Client: The target is a bacterial carrier domain-containing protein.

Target sequence: MTYSSEVPIERAGIIELITTSAQDVLQMRDGAGEQLPVLGEETRLIGQGAILDSLGLVSLIVEVEQRLSDELGINLILADERAMSQKRSPFRSIGALADYICDLIAEQGAHA

Starting binder: SIDALYRRVAAKAYIIFGPPYMFLFILESIERQVARETGDPERARRLKEEILREYLDDPDIARAVRAQ

A model of the two together, with the target as the first chain:
Amino acid sequence: MTYSSEVPIERAGIIELITTSAQDVLQMRDGAGEQLPVLGEETRLIGQGAILDSLGLVSLIVEVEQRLSDELGINLILADERAMSQKRSPFRSIGALADYICDLIAEQGAHA
Amino acid sequence: SIDALYRRVAAKAYIIFGPPYMFLFILESIERQVARETGDPERARRLKEEILREYLDDPDIARAVRAQ
């Protein structure tokens, strides 16, 4: 089941983009010899149980913004005053970040 | 380039983290990571110092640097 033309980007695709980006960040820091946790939308990005340190989180955000631009033509700023004013941080998990990105895309209109 | 990437990472970190000591911690982490990626610790040190210099106009950053 695909969405109508007004929602061209699906949540699952955004999750995959974020997950791939997180795997890249982890590999740069951990090297090939360590076992990595299985990543999914429930994977935490901040707080207790987070898979990344502070540099890793920032690097993830930069890479996700870049991939959205390069691969999907979507220019979003993920870490700004709006993101910081959310009642619950959009950076708490991969799924929360994906939901936030989908919300931002929807606000841009036909691209959502 | 590696330098352009980590300037963007630093700029994002500056926005994300409120306390100045977290920004300084991130700059130290950037130095270590650049040294690892390039094999050139002097290049990494210069990049970190160049980035830090761009933020010293912020009195909270300047004060945190002096407290170290």

Consultant: All structures and binding effects discussed here are computed rather than measured.

Client: What does mutating the binder's isoleucine 15 to valine do to affinity?

Consultant: Leaves it about the same, by prediction. On binder helix 1, Ile15 only grazes target Ala79 and Asp80, and valine still brushes Ala79, so the missing methyl group probably contributes little. Only an improved candidate replaces the parent, our best design so far, so this mutation is dropped.

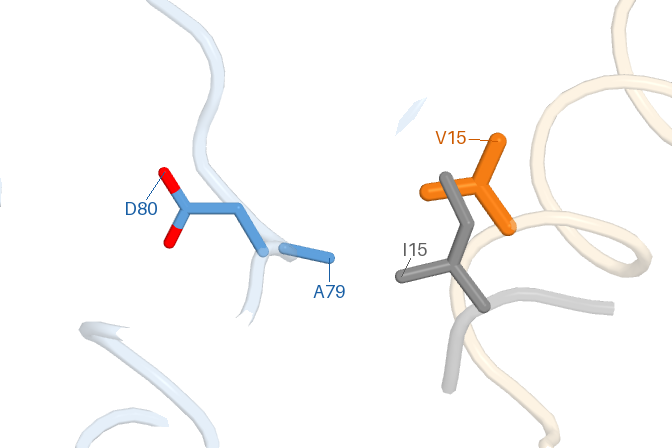
Isoleucine 15 to valine near target Ala79 and Asp80, with the old side chain gray, the new one orange and target residues blue. In every panel, a dashed line is a polar contact in that particular model; only those that persist from model to model count as bonds in the text.

Client: What's the binding outcome of leucine 5 to glutamate?

Consultant: A predicted reduction. Leu5, on binder helix 1, lightly touches target Val62, and the candidate has no reliable bound structure. A charge may be unwelcome beside that nonpolar surface.

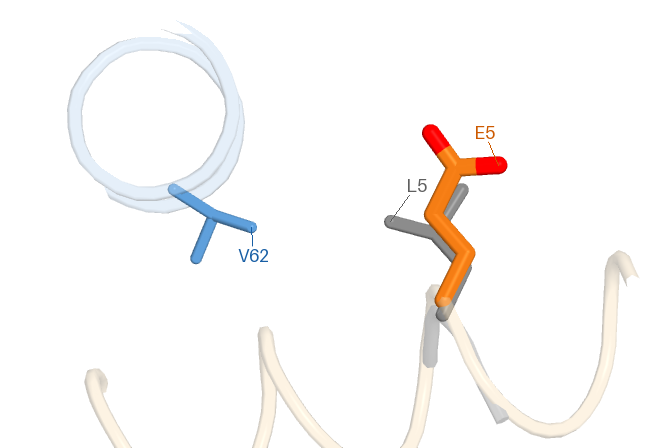
Leucine 5 to glutamate, with target Val62.

Client: True or false: valine 9 to alanine with isoleucine 15 to valine changes binding very little.

Consultant: False; predicted binding deteriorates sharply. Binder Val9, on helix 1, sits against target Val58 and Val62, and the candidate cannot be placed with confidence. Since the position 15 mutation is neutral alone, the likely cause is alanine being too short to cover this hydrophobic patch.

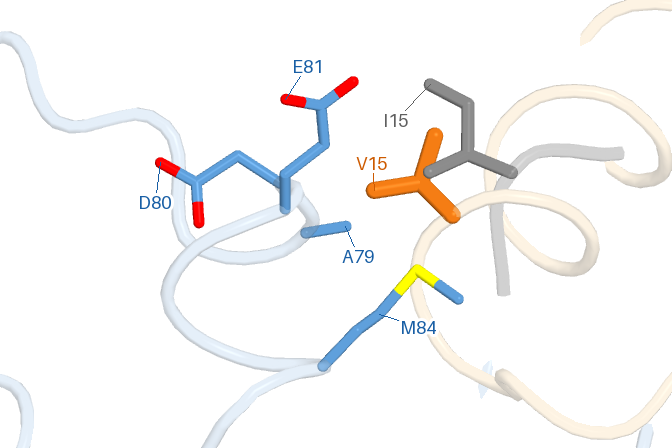
Isoleucine 15 to valine, with target Ala79, Asp80, Glu81 and Met84.

Client: What does leucine 24 to lysine do to affinity?

Consultant: Reduces it, in the model. Neither side chain at this helix 2 position keeps contact with the target, but binder Ile26 loses its packing against target Leu55. The effect may be indirect, through how the helix sits.

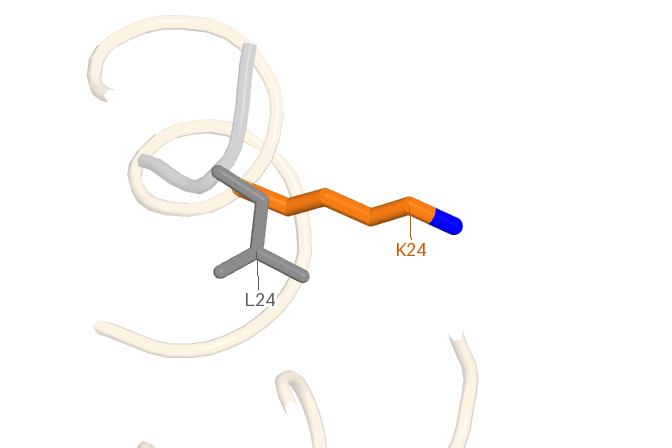
Leucine 24 to lysine, with no target residue near enough to draw.

Client: What's the outcome of valine 9 to phenylalanine?

Consultant: A large reduction in expected binding. Valine's fit against target Val58 and Val62 gives way to an uncertain binding arrangement. An aromatic ring is probably too bulky here and alanine apparently too small, suggesting a site that is particular about size.

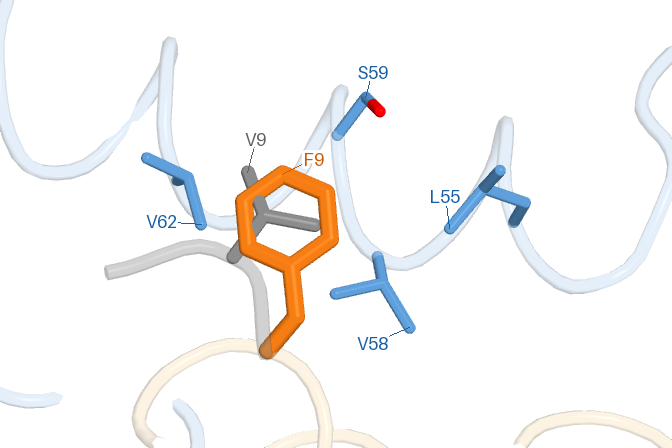
Valine 9 to phenylalanine, with target Leu55, Val58, Ser59 and Val62.

Client: True or false: alanine 13 to leucine makes little difference.

Consultant: False; modelled binding is far weaker. Ala13, on binder helix 1, lies against target Val58, and with leucine no convincing complex emerges. The helices may approach too closely for much more than a methyl group.

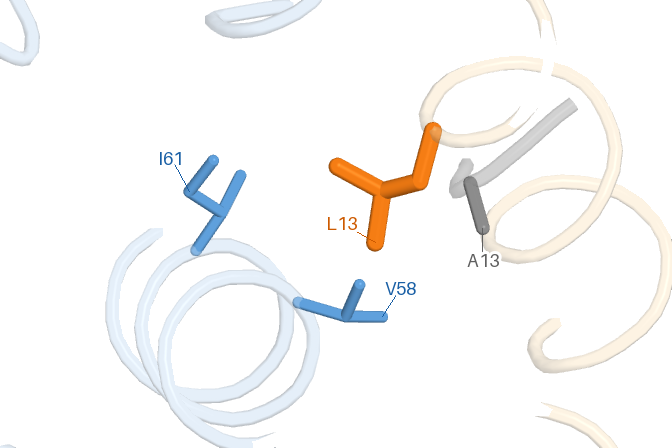
Alanine 13 to leucine, with target Val58 and Ile61.

Client: What does arginine 36 to phenalanine's ring do to affinity, that is, arginine 36 to phenylalanine?

Consultant: Raises it, by prediction. On binder helix 2, Arg36 grazes target Arg29, whereas phenylalanine lightly touches target Met28, Arg29 and Asp30. Plausibly this removes repulsion between positive charges and offers the loop a flat surface. This candidate becomes the parent.

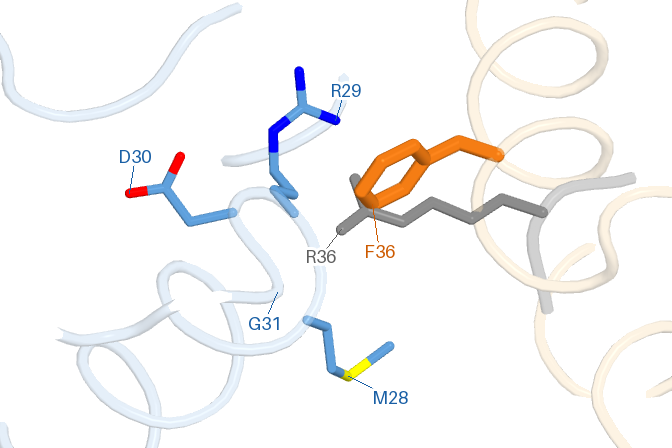
Arginine 36 to phenylalanine, with target Met28, Arg29, Asp30 and Gly31.

Client: What's the binding outcome of glutamine 33 to aspartate?

Consultant: A steep predicted reduction. In the parent, Gln33 on helix 2 hydrogen-bonds to target Arg29 and the backbone of Met28, while resting against Arg29 and Leu55. The candidate has no dependable pose. Aspartate is shorter and its charged side chain cannot donate a hydrogen bond, so it probably cannot maintain that network.

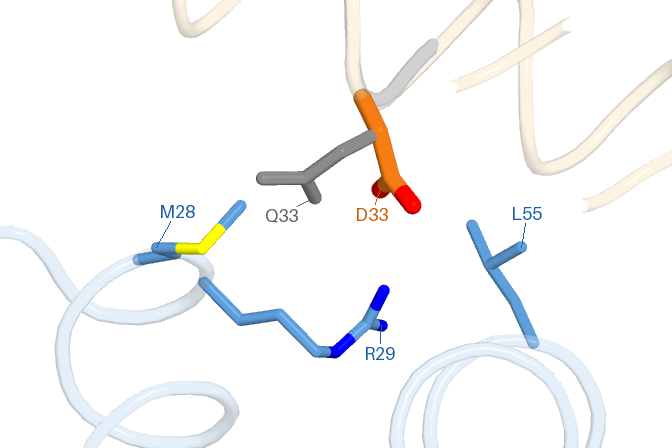
Glutamine 33 to aspartate, laid onto the parent's pose, with target Met28, Arg29 and Leu55.

Client: True or false: lysine 12 to glutamate with isoleucine 16 to phenylalanine changes binding very little.

Consultant: False; computed binding deteriorates. On binder helix 1, Lys12 forms a salt bridge with target Glu65, whereas glutamate puts like charges together. Binder Ile16 contacts target Ala79 and Met84, and phenylalanine adds Leu57, Ile61 and Phe91. Repulsion may outweigh the added packing, or the ring may crowd the site; the pair leaves that open.

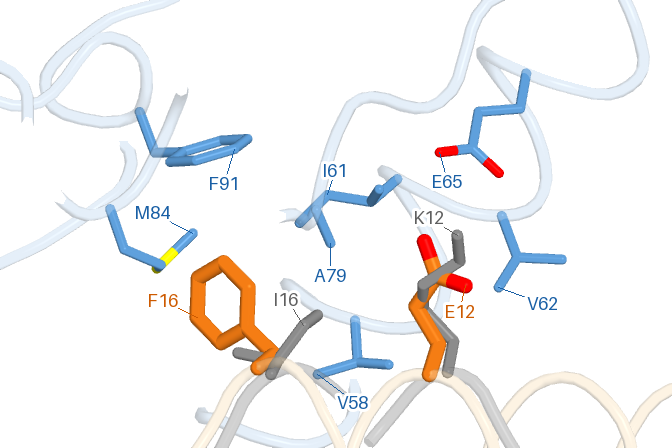
Lysine 12 to glutamate and isoleucine 16 to phenylalanine, with target residues including Ile61, Glu65, Ala79, Met84 and Phe91.

Client: What does lysine 12 to alanine with isoleucine 15 to valine do to affinity?

Consultant: Raises it, according to the model. Binder Ala12 gives up the salt bridge and only skims target Val58, Val62 and Ala79, while Val15 settles against target Ala79 and Asp80. Binder Ile26 also loses contact with target Leu55. A smaller residue at 12 may let helix 1 seat better, though alanine is not examined alone. Both mutations enter the parent.

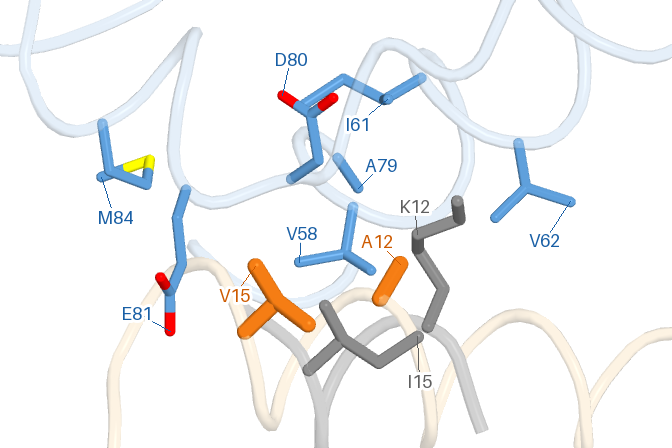
Lysine 12 to alanine and isoleucine 15 to valine, with target residues including Val58, Val62, Ala79 and Asp80.

Client: What's the binding outcome of proline 20 to glycine?

Consultant: A predicted improvement. Neither residue in this binder loop holds a contact with the target, so contacts don't explain it. Glycine's greater backbone freedom might help the flanking helices settle. Gly20 is carried forward.

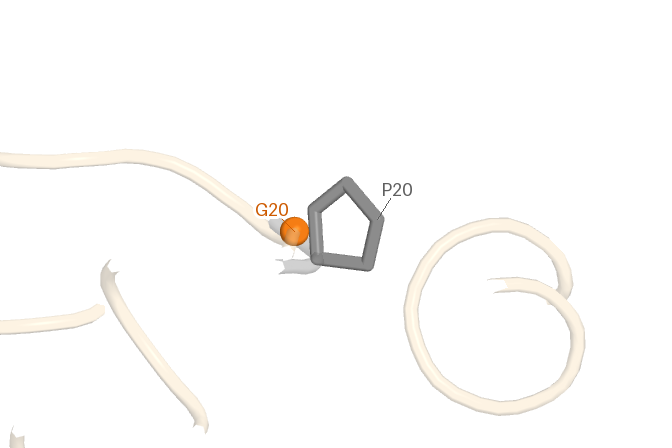
Proline 20 to glycine, with no target residue close enough to show.

Client: True or false: leucine 5 to alanine with glutamate 37 to isoleucine hardly affects binding.

Consultant: False; expected binding falls a long way. Binder position 5 loses its light touch on target Val62. On helix 2, Glu37 lies against target Met28, which isoleucine scarcely reaches. The salt bridge from binder Arg8 to target Glu65 also disappears. Both helices lose contacts, so neither mutation can be singled out.

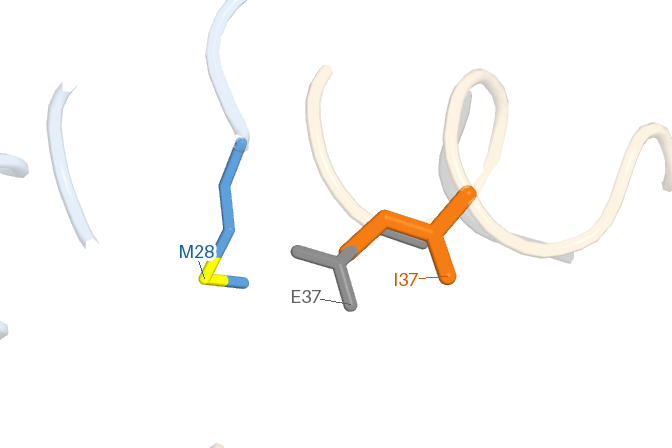
Glutamate 37 to isoleucine, with target Met28.

Client: What does alanine 13 to leucine with serine 29 to valine do to affinity?

Consultant: Reduces it greatly, by prediction. In the parent, Ala13 meets target Val58, and Ser29 on helix 2 meets target Leu55. The candidate's placement is uncertain. Leucine at 13 is already damaging alone in an earlier parent, so crowding there could suffice, and we learn little about valine at 29.

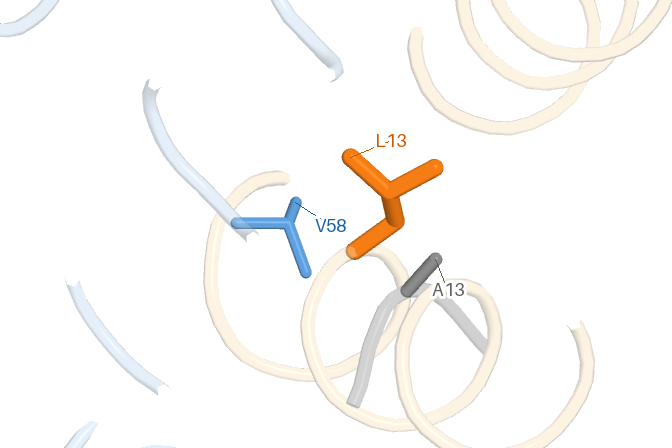
Alanine 13 to leucine, with target Val58.

Client: What's the outcome of phenylalanine 36 to asparagine?

Consultant: A reduction in modelled binding. The parent's ring rests on target Arg29 and Asp30, while asparagine makes no lasting contact, and binder Glu37 loses target Met28. Asparagine is also uncharged, so phenylalanine's advantage probably involves its broad surface as well as the removal of arginine's charge.

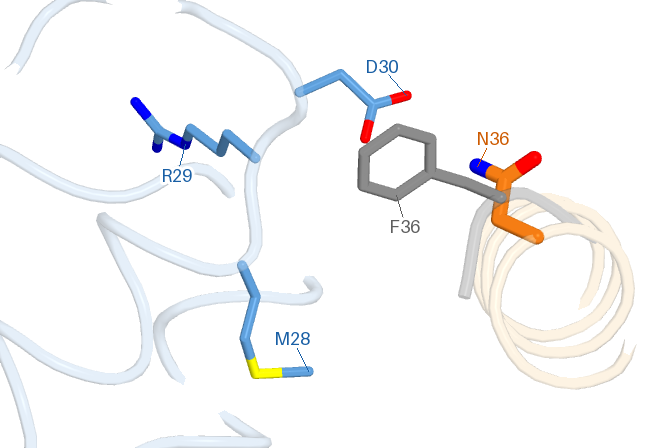
Phenylalanine 36 to asparagine, with target Met28, Arg29 and Asp30.

Client: True or false: arginine 8 to leucine with phenylalanine 36 to histidine changes binding very little.

Consultant: False; predicted binding deteriorates badly. Arg8, on binder helix 1, lies against target Val62, forms a salt bridge with Glu65 and hydrogen-bonds to Gln66. Leucine keeps only the Val62 contact. Binder His36 leaves target Arg29 and Asp30 and just brushes Met28. Elsewhere, binder Gln33 gains packing against target Arg29, but binder Phe17 and Glu37 lose target Ser54 and Met28, respectively. Either mutation could be costly.

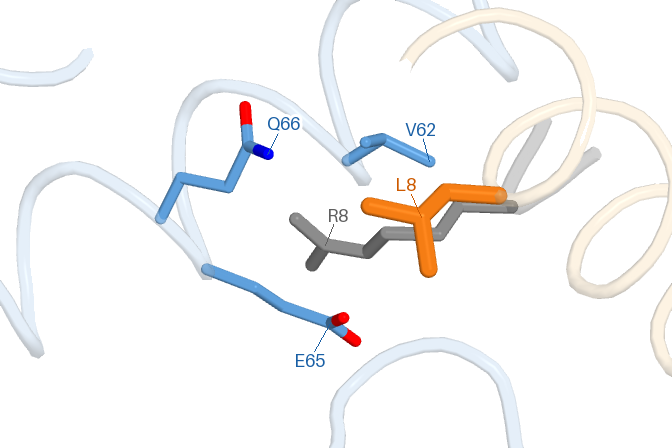
Arginine 8 to leucine, with target Val62, Glu65 and Gln66.

Client: What does valine 15 to phenylalanine with isoleucine 16 to valine do to affinity?

Consultant: Reduces it sharply, in the model. Binder Phe15 keeps target Ala79 and Asp80 and adds Glu81. Binder Val16 only grazes target Ile61, Ala79 and Met84, where isoleucine sits firmly on the latter two. Binder Phe36 also loses target Arg29. The new ring may shift the binder, or valine may leave a gap; this candidate alone cannot say.

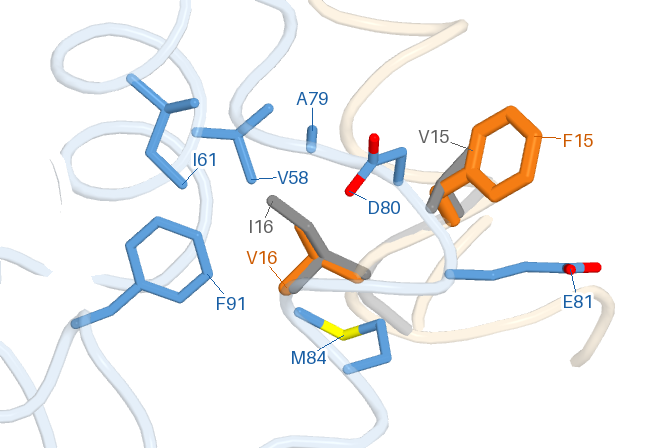
Valine 15 to phenylalanine and isoleucine 16 to valine, with target residues including Ile61, Ala79, Asp80, Glu81 and Met84.

Client: What's the binding outcome of tyrosine 6 to glutamine?

Consultant: A large computed reduction. Tyr6, on binder helix 1, merely brushes target Ser59, and glutamine has no stable contact. Yet on helix 2, Gln33 loses its hydrogen bond to the target's Met28 backbone, and Phe36 leaves target Arg29 and Asp30. The tyrosine may therefore help hold the binder's helices in position.

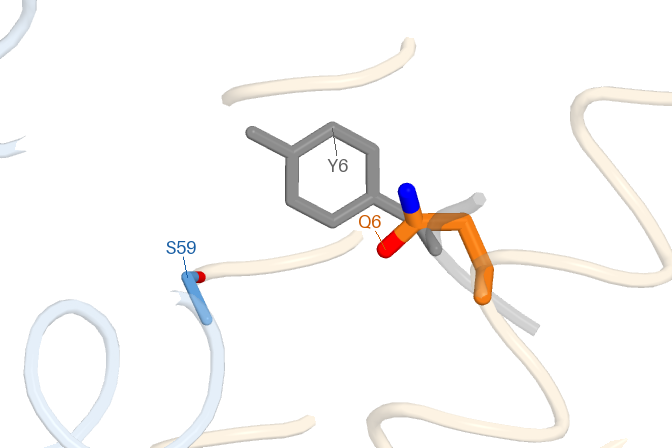
Tyrosine 6 to glutamine, with target Ser59.

Client: True or false: alanine 12 to phenylalanine with phenylalanine 36 to tryptophan makes little difference.

Consultant: False; expected binding is much weaker. In the parent, Ala12 skims target Val58, Val62 and Ala79, and Phe36 covers target Arg29 and Asp30. With both enlarged, there is no trustworthy bound structure. Crowding at 12 is plausible, but tryptophan may also fit poorly.

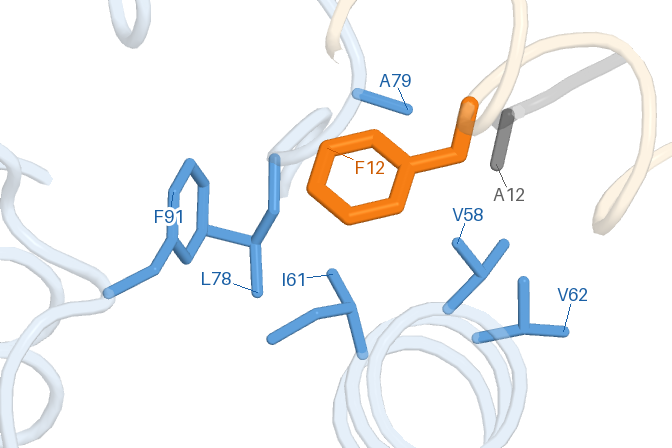
Alanine 12 to phenylalanine, with target residues including Val58, Ile61, Val62 and Ala79.

Client: What does isoleucine 16 to valine alone do to affinity?

Consultant: Leaves predicted affinity about the same, so the parent stays. Binder Val16 keeps target Met84 and trades Ala79 for Val58, apparently a fair exchange of nonpolar contacts. This points to Phe15, alone or in combination, as the problem when it is paired with Val16.

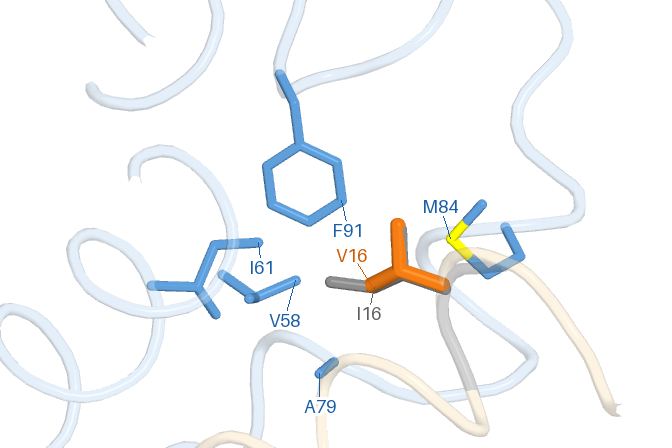
Isoleucine 16 to valine, with target Val58, Ile61, Ala79, Met84 and Phe91.

Client: Which design is best overall?

Consultant: The one carrying lysine 12 to alanine, isoleucine 15 to valine, proline 20 to glycine and arginine 36 to phenylalanine. It is predicted to bind far better than the start, with a confidently modelled interface.

Final binder: SIDALYRRVAAAAYVIFGPGYMFLFILESIERQVAFETGDPERARRLKEEILREYLDDPDIARAVRAQ

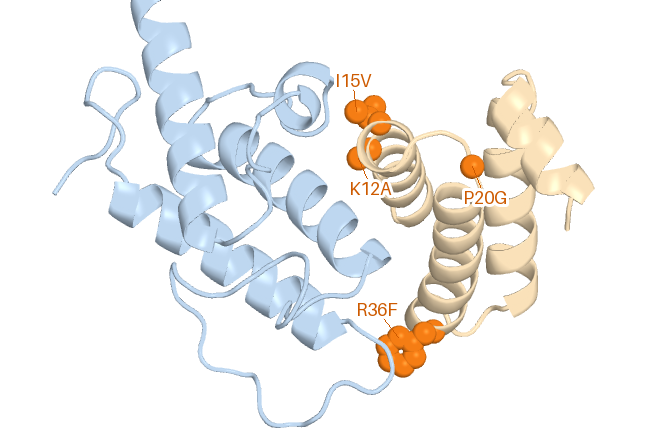
The whole final complex, with the target pale blue, the binder pale orange and side chains that differ from the start as orange spheres.

Client: What does this target want from a binder?

Consultant: The predictions favor a closely fitted nonpolar face on binder helix 1: Val9 against target Val58 and Val62, a small Ala13 against Val58, and Phe17 against Ser54 and Val58. Binder Val15 and either isoleucine or valine at 16 cover the region around target Ala79 and Met84. Binder Arg8 supplies a positive charge and hydrogen bonding for target Glu65 and Gln66. At binder position 12, alanine alongside Val15 is favored even at the cost of a salt bridge.

On helix 2, they favor a hydrogen-bonding glutamine at 33 and a phenylalanine ring at 36, facing target Met28 through Asp30. Binder Ile26, Ser29 and Glu37 meet target Ser54, Leu55 and Met28, respectively, though their individual importance is unresolved. Away from the main contacts, glycine at 20 is favored, as is keeping Tyr6 and Leu24.

They argue against resizing binder Val9, enlarging Ala13, putting glutamate at 5 or aspartate at 33, and using a small polar residue at 36. Rings at 12 and 15, and a negative charge facing target Glu65, also look unfavorable, although that evidence comes only from paired mutations.